Mutating a minibinder against a bacterial glutaredoxin

The starting design was a helical minibinder of 77 residues that lay against a bacterial glutaredoxin mainly through its second and third helices. Every structure and outcome described here came from computation, not measurement.

Target sequence: MNKPSTEEIIRRQIADNPVIIYMKGSPEAPECGFSAKAIAALNTTSADLAFVNVLQAPFIRERLPKVSGWPTFPQLFVNGELIGGSDIICEMIDSGELQPLLQQATAAA

Starting binder sequence: PSAEEVGRRNFKGISEEEIEQLERLARLLARDGDDDELERLFERFVRRLRRRLPPGERRAFMAYIRRYFLFLLREAQ

Co-folded model of the target and the binder:
Amino acid sequence: MNKPSTEEIIRRQIADNPVIIYMKGSPEAPECGFSAKAIAALNTTSADLAFVNVLQAPFIRERLPKVSGWPTFPQLFVNGELIGGSDIICEMIDSGELQPLLQQATAAA
Amino acid sequence: PSAEEVGRRNFKGISEEEIEQLERLARLLARDGDDDELERLFERFVRRLRRRLPPGERRAFMAYIRRYFLFLLREAQ
């Protein structure tokens, strides 16, 4: 069995984690204003977040935009679907669009 | 890159000029992806455009952006 490519690792992370964010830093210690903004917004929800700190995973940082088609960080995935970056995350929380998706994803354990 | 190859659409409430501006930002990010200012401009512009669309068109709009960016990355090979 060959070792998985970075793309295969990413797809498995997204498949195995109903809510996962790729960010600079961690939810407890964001290292970028965009990541901090997204985490602050997500903290207003009850979502249980998996995360990847891309500053500690340079292969994932380089490859993820080529897998997702999204050029910025952070990137949030819910049930395998890219939600977007920081401003889209915040917008969807403000509008109420994101909360049902987060609740469905975390309830389906 | 032609709009037909990427599946570009006219989105109601978003002008052709605004789509072209979004595509220019995507091209710059495909080259210089760690530029905080470009990232901020892109995020704000996408949010502003997405907000104008009916909820039923928002996923298609986001899908178009992703397809366009993936197309740009393939051309950079």
């Amino acid at each position: 069995m060959n070792k998985p490519s970075t793309e295969e690792i990413i797809r498995r992370q997204i498949a195995d984690n109903p809510v996962i964010i790729y960010m600079k830093g961690s939810p407890e210690a964001p290292e970028c204003g965009f990541s901090a903004k997204a985490i602050a917004a997500l903290n207003t929800t009850s979502a249980d977040l998996a995360f990847v700190n891309v500053l500690q995973a340079p292969f994932i940082r380089e490859r993820l935009p080529k897998v997702s088609g999204w050029p910025t960080f952070p990137q949030l995935f819910v049930n395998g679907e890219l939600i977007g970056g920081s401003d889209i995350i915040c917008e969807m929380i403000d509008s109420g669009e994101l909360q049902p998706l987060l609740q469905q994803a975390t309830a389906a354990a | 890159p032609s709009a037909e190859e990427v599946g570009r659409r006219n989105f109601k409430g978003i002008s052709e000029e605004e789509i072209e501006q979004l595509e220019r930002l995507a091209r710059l990010l495909a080259r210089d992806g760690d530029d905080d200012e470009l990232e901020r401009l892109f995020e704000r512009f996408v949010r502003r455009l997405r907000r104008r669309l009916p909820p039923g068109e928002r996923r298609a709009f986001m899908a178009y952006i992703r397809r366009y960016f993936l197309f740009l990355l393939r051309e950079a090979q």

The binder's F42, V46, M62, I65 and F69 gathered around the target's W70. Binder E43 hydrogen-bonded to the target backbone at S86 and D87, while several binder arginines paired with target glutamates. Each mutant was built on, and compared with, the best design so far, called the current lead.

The first mutant combined A3P, in a loop with no stable target contact, and R50Y in helix 2, where the arginine had touched target M92 and formed a salt bridge with E97. Computed binding went up, and both mutations were kept. The tyrosine lay against target I88, E91, M92 and E97 and hydrogen-bonded to E97. Its ring probably suited this partly nonpolar patch, although its effect was not separated from the proline's.

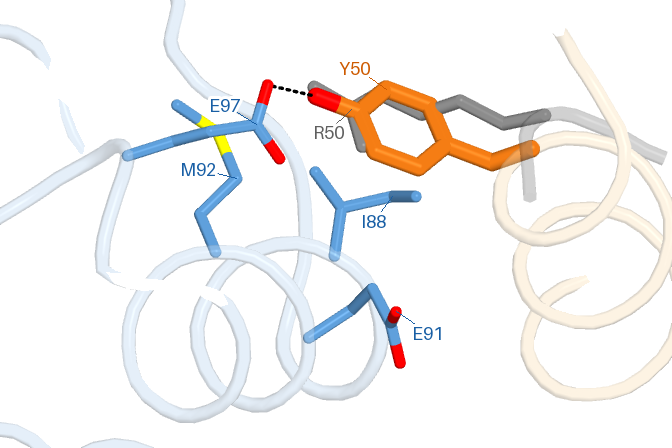
R50Y beside target I88, E91, M92 and E97, with the old side chain gray, the new one orange and target residues blue. Each close-up shows one of several predicted models, with close polar atoms joined by dashes; the text goes by what most predictions agree on, which may be fewer bonds.

E43T and R44Q altered neighbors in helix 2. The glutamate had hydrogen-bonded to target T72 as well as the S86 and D87 backbone, whereas the arginine only grazed D87. The pair was predicted to be severely damaging. The threonine touched only target F34, which the glutamine just brushed. Threonine was probably too short to reach the glutamate's partners.

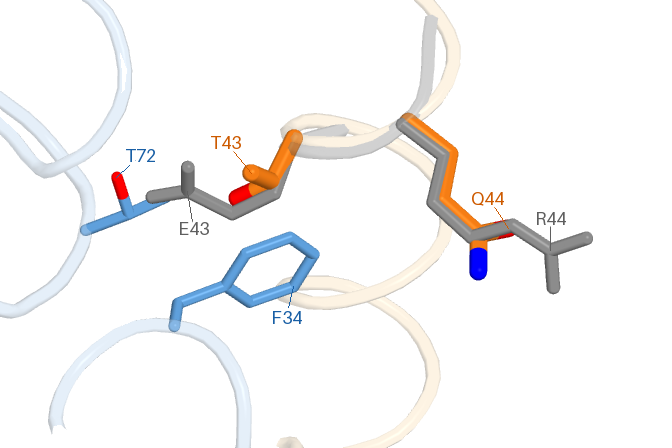
E43T and R44Q with target F34 and T72, the old binder overlaid on the new pose.

A26L in helix 1 and R67A in helix 3 replaced residues with no lasting target contact. The mutant was predicted to be advantageous and became the current lead. The leucine skimmed target P71, the alanine made no contact, and binder F69 gained a contact with target P65. These small differences do not clearly explain the gain.

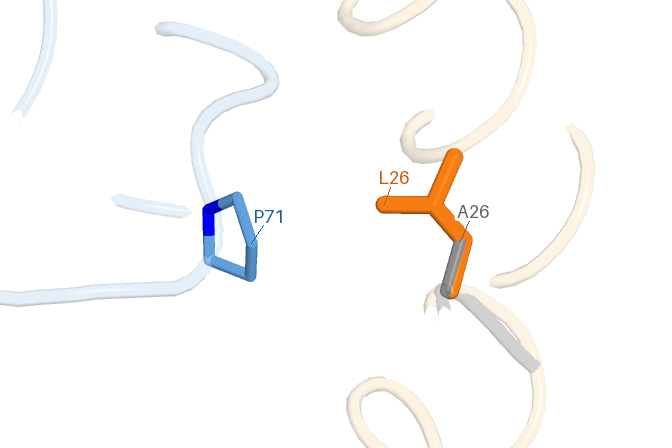
A26L near target P71.

R44K changed the arginine at the edge of target D87, and Y50K removed the ring resting on target I88 and M92. Computed binding fell sharply. The lysine at 44 had no steady partner, while that at 50 formed salt bridges with target D87 and E91 but left the nonpolar patch. Added charge pairs apparently could not replace the tyrosine's packing.

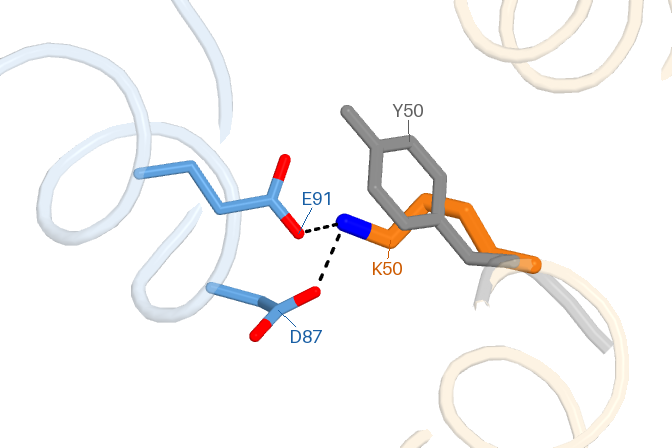
Y50K with target D87 and E91, the old binder overlaid on the new pose.

E43Q neutralized the hydrogen-bonding glutamate, and F69V shrank a helix 3 residue that touched target P65, G69, W70 and P71. Together they were predicted to be very harmful. The glutamine kept the backbone bonds but lost the bond to target T72, and the valine reached only G69 and P71. Either loss could have mattered.

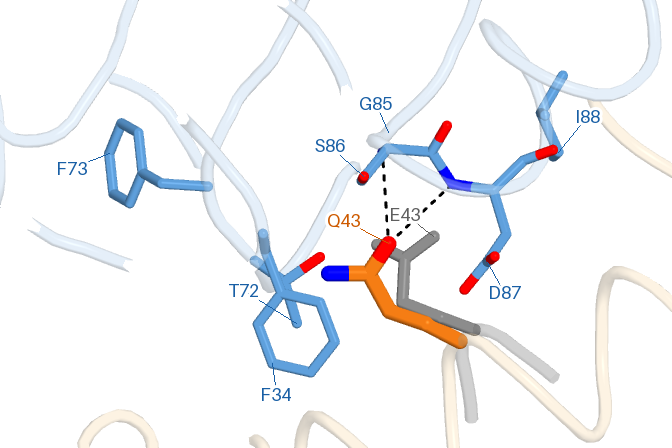
E43Q among target F34, T72, F73, G85, S86, D87 and I88.

The next mutant paired R47Q, at a helix 2 arginine bridging to target E91 and D94, with F69M, at the phenylalanine against target W70. Computed binding went down. The glutamine hydrogen-bonded to target D87 but could form no salt bridges, and the methionine lost P65 and W70. Like valine, it seemed a poor substitute for a broad ring.

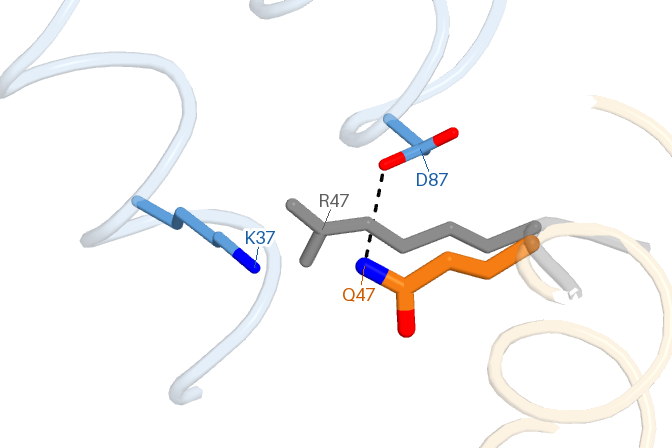
R47Q with target K37 and D87, the old binder overlaid on the new pose.

V46Y and R51Y put tyrosines into helix 2, where the valine had touched target I88 and the arginine had paired with E91. This was predicted to be damaging. The rings met target W70 and D87, respectively, in place of the old partners, and binder F42 lost W70. The added bulk may have unsettled the fit.

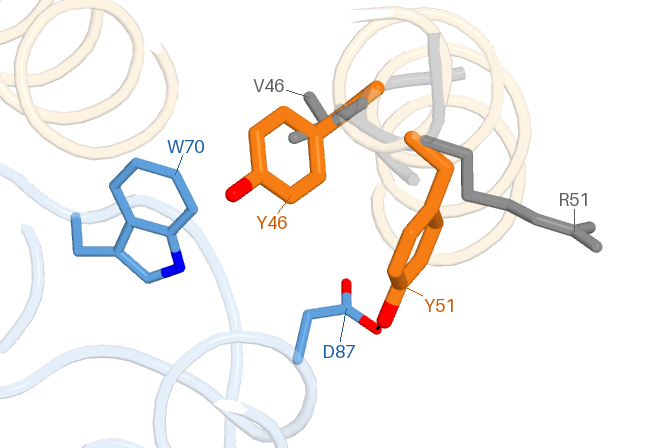
V46Y and R51Y with target W70 and D87, the old binder overlaid on the new pose.

E39W replaced a helix 2 glutamate lying against target F34 and T72, and E57R changed a helix 3 residue with no steady contact. The combination was predicted to be helpful, and both mutations were carried forward. The tryptophan spread across target K24, F34, T72 and F73, while the arginine found no partner. A ring plausibly suited this aromatic pocket better than a carboxylate, though the two mutations were not tested apart.

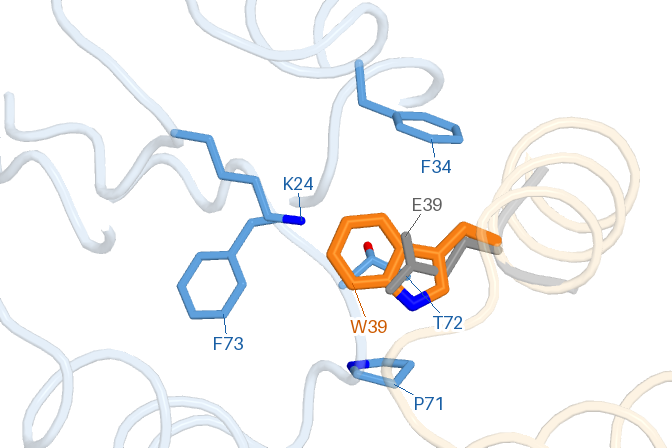
E39W with target K24, F34, P71, T72 and F73.

S2T, in a loop without target contacts, accompanied W39H, which shrank the ring in that pocket. Computed binding held about level, so the current lead stayed. The histidine retained target F34 and T72 but lost K24 and F73, suggesting that the tryptophan's full reach was unnecessary.

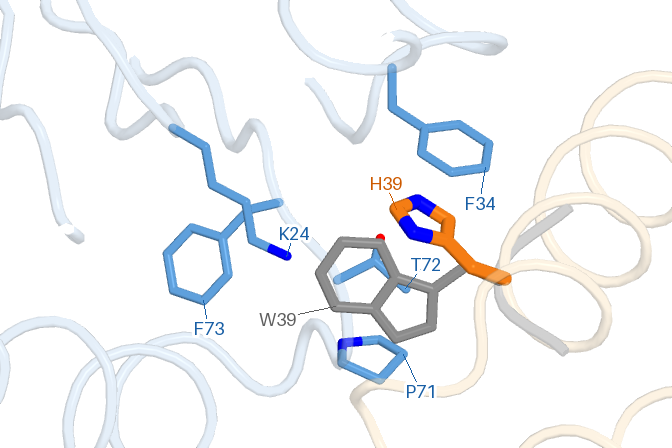
W39H with target K24, F34, P71, T72 and F73.

R47A and Y50Q changed the arginine paired with target E91 and D94 and the tyrosine covering I88 and M92. They were predicted to be harmful. The alanine touched only target D87 and the glutamine only I88, so lost charge pairing and lost packing were both plausible causes.

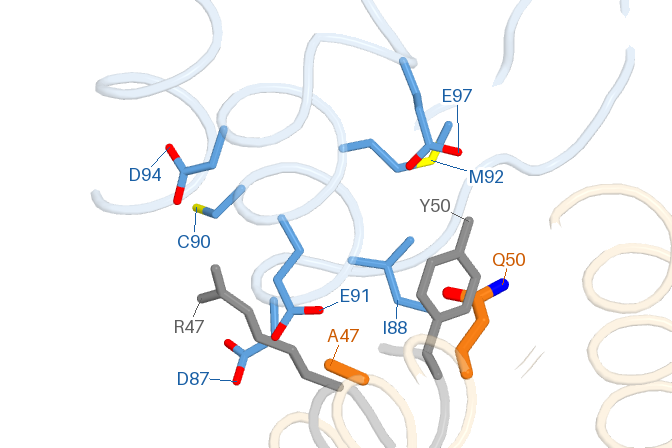
R47A and Y50Q with target D87, I88, C90, E91, M92, D94 and E97.

R47Y replaced the same arginine, while M62L changed a helix 3 methionine touching target W70 and I88. Computed binding dropped steeply. The leucine kept both partners. The tyrosine hydrogen-bonded to target E91, but the salt bridges were gone, as were binder E43's backbone bonds. Losing these polar links was the likelier cause, though the leucine's branched shape may have contributed.

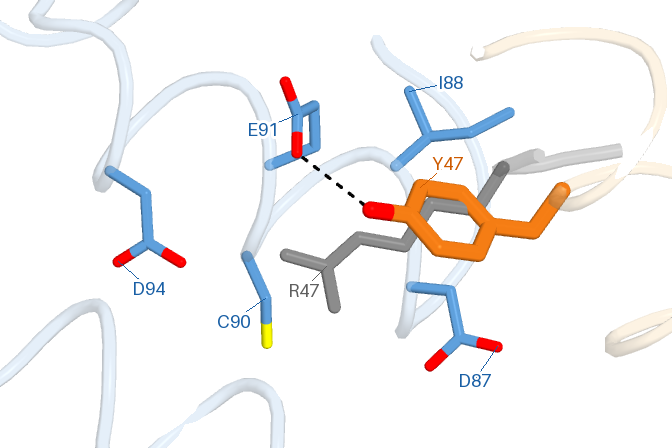
R47Y with target D87, I88, C90, E91 and D94.

P1M altered the binder's first residue, which had no stable contact, and W39H again replaced the tryptophan spanning target K24 to F73 across the pocket. The mutant was predicted to be tolerated, with no gain. The histidine stayed on target F34 and T72 and hydrogen-bonded to the F73 backbone, perhaps offsetting its smaller surface.

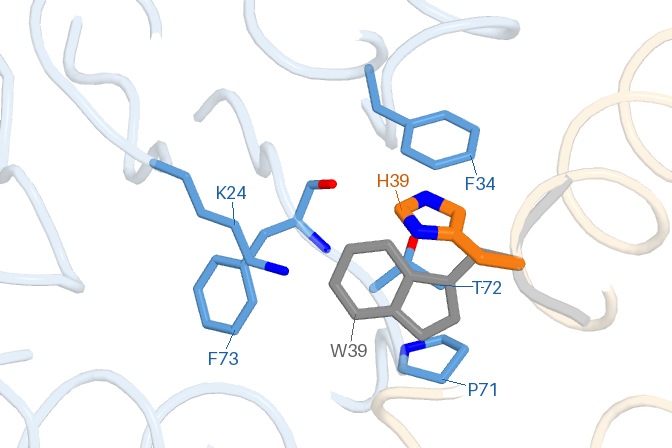
W39H beside target K24, F34, P71, T72 and F73.

That pocket mutation, W39H, was also combined with G56E, at a helix 3 position without target contacts. Computed binding was essentially unchanged. The histidine again bonded to the target's F73 backbone, and the glutamate, lacking a partner, apparently mattered little.

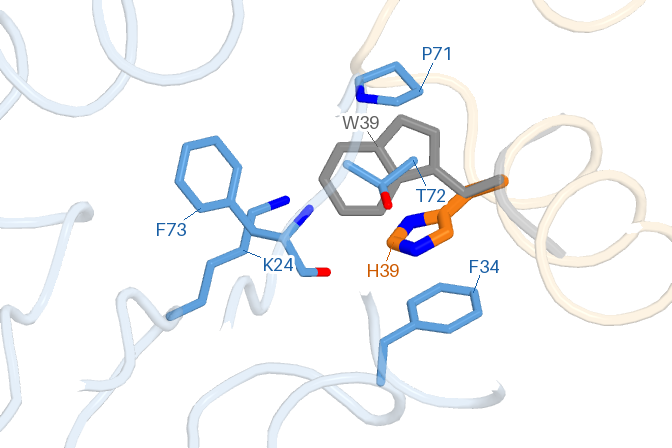
W39H among target K24, F34, P71, T72 and F73.

Another mutant joined W39H to L28R, in helix 1, where the leucine had made no steady contact. This pair was predicted to be harmless but no improvement. The arginine stayed clear of the target, and the histidine touched F34 and T72 without the backbone bond, which therefore seemed dispensable.

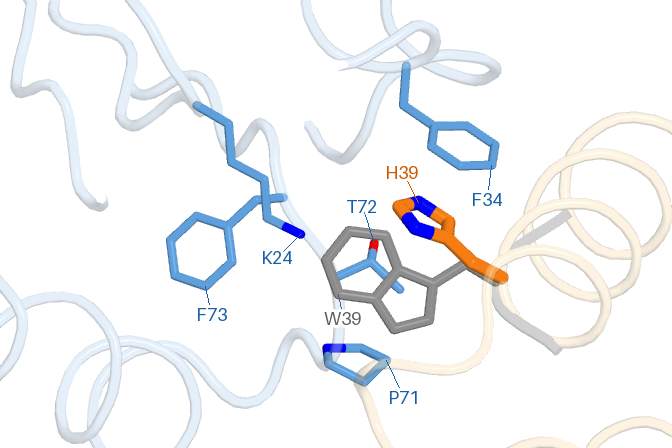
W39H near target K24, F34, P71, T72 and F73.

W39H was then paired with L49G, at a helix 2 leucine that likewise lacked target contacts. Computed binding went down. The histidine kept its usual partners, but binder E43 lost target T72 and G85. Since W39H had been tolerated elsewhere, the glycine was the likely cause, perhaps by loosening the helix that carried E43.

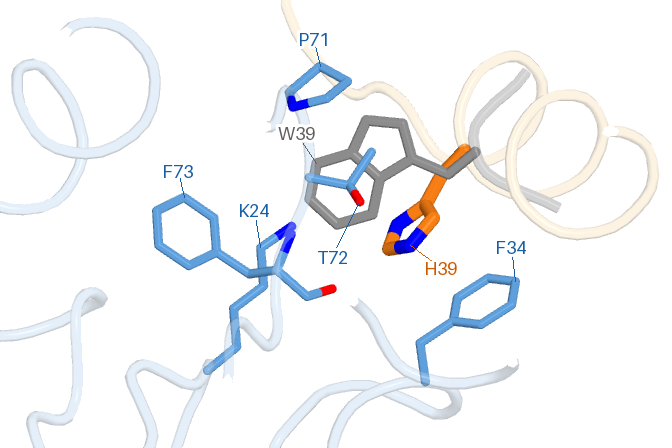
W39H and target K24, F34, P71, T72 and F73.

L29R placed a charge where a helix 1 leucine touched target P71. R66D reversed the charge of a helix 3 arginine that bonded to the target's S68 backbone and lay against G69 and L82. The mutant was predicted to be highly damaging. It could not be placed reliably on the target, so its contacts were unknown. Either the charge beside proline or the short aspartate could have been responsible.

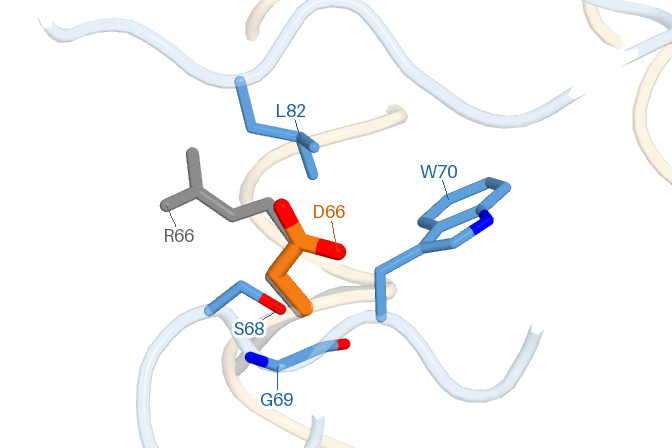
R66D with target S68, G69, W70 and L82, the mutant overlaid on the earlier design's pose.

E43Q, at the glutamate bonded to target T72 and the nearby backbone, was next combined with L70E, at a helix 3 leucine touching target K66 and G69. Computed binding declined. The glutamine held the backbone and bonded to target S86 but again lost T72, and the new glutamate lost K66 despite their opposite charges. Both losses may have counted.

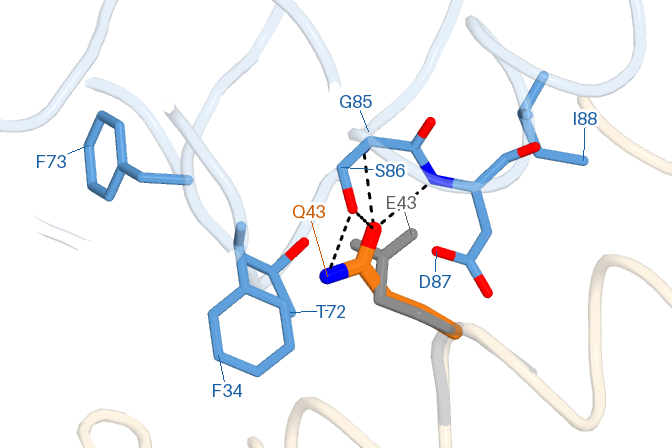
E43Q with target F34, T72, F73, G85, S86, D87 and I88.

R51K changed the arginine paired with target E91, and I65V shortened a helix 3 residue against W70. The pair was predicted to be tolerated, leaving the current lead in place. Both residues still touched their partners, although the salt bridge disappeared, suggesting that it contributed little.

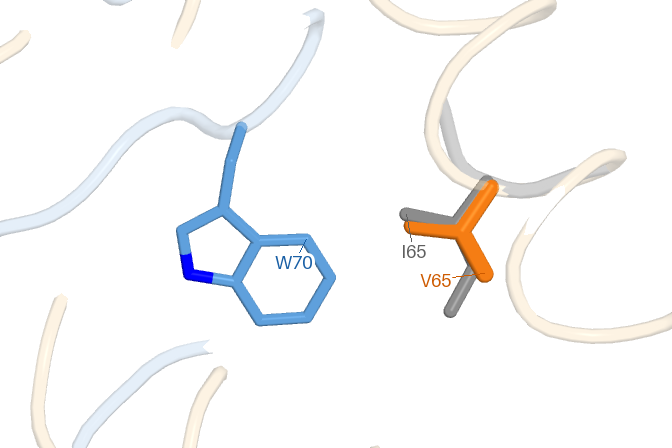
I65V against target W70.

The best design overall was the lead established by the E39W and E57R mutant, which also carried A3P, A26L, R50Y and R67A. Its interface was modelled with confidence, and its computed binding was far above that of the start.

Final binder sequence: PSPEEVGRRNFKGISEEEIEQLERLLRLLARDGDDDELWRLFERFVRRLYRRLPPGRRRAFMAYIRAYFLFLLREAQ

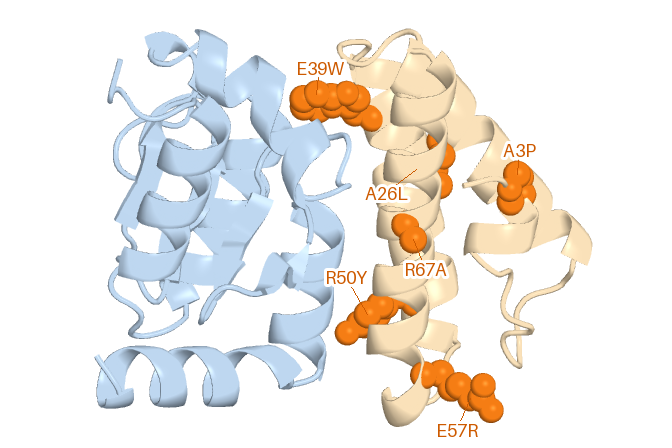
The final complex, with the target pale blue, the binder pale orange and side chains differing from the start as orange spheres.

For this target, the predictions favor nonpolar binder residues around the target's W70, P71 and I88, supplied by L29, F42, V46, M62 and F69, with isoleucine or valine at 65. They favor tryptophan or histidine at binder position 39, against target F34 and T72, and tyrosine at 50, over target I88 and M92. The preferred polar residues are binder E43 for target T72 and the S86 and D87 backbone, R47 for target E91 and D94, and R66 for the target's S68 backbone. Because mutations came in pairs, these preferences remain inferences. The predictions argue against replacing binder E43, R47 or F69, enlarging V46, putting glycine into helix 2, or trading the packing of L29, Y50 or L70 for charge.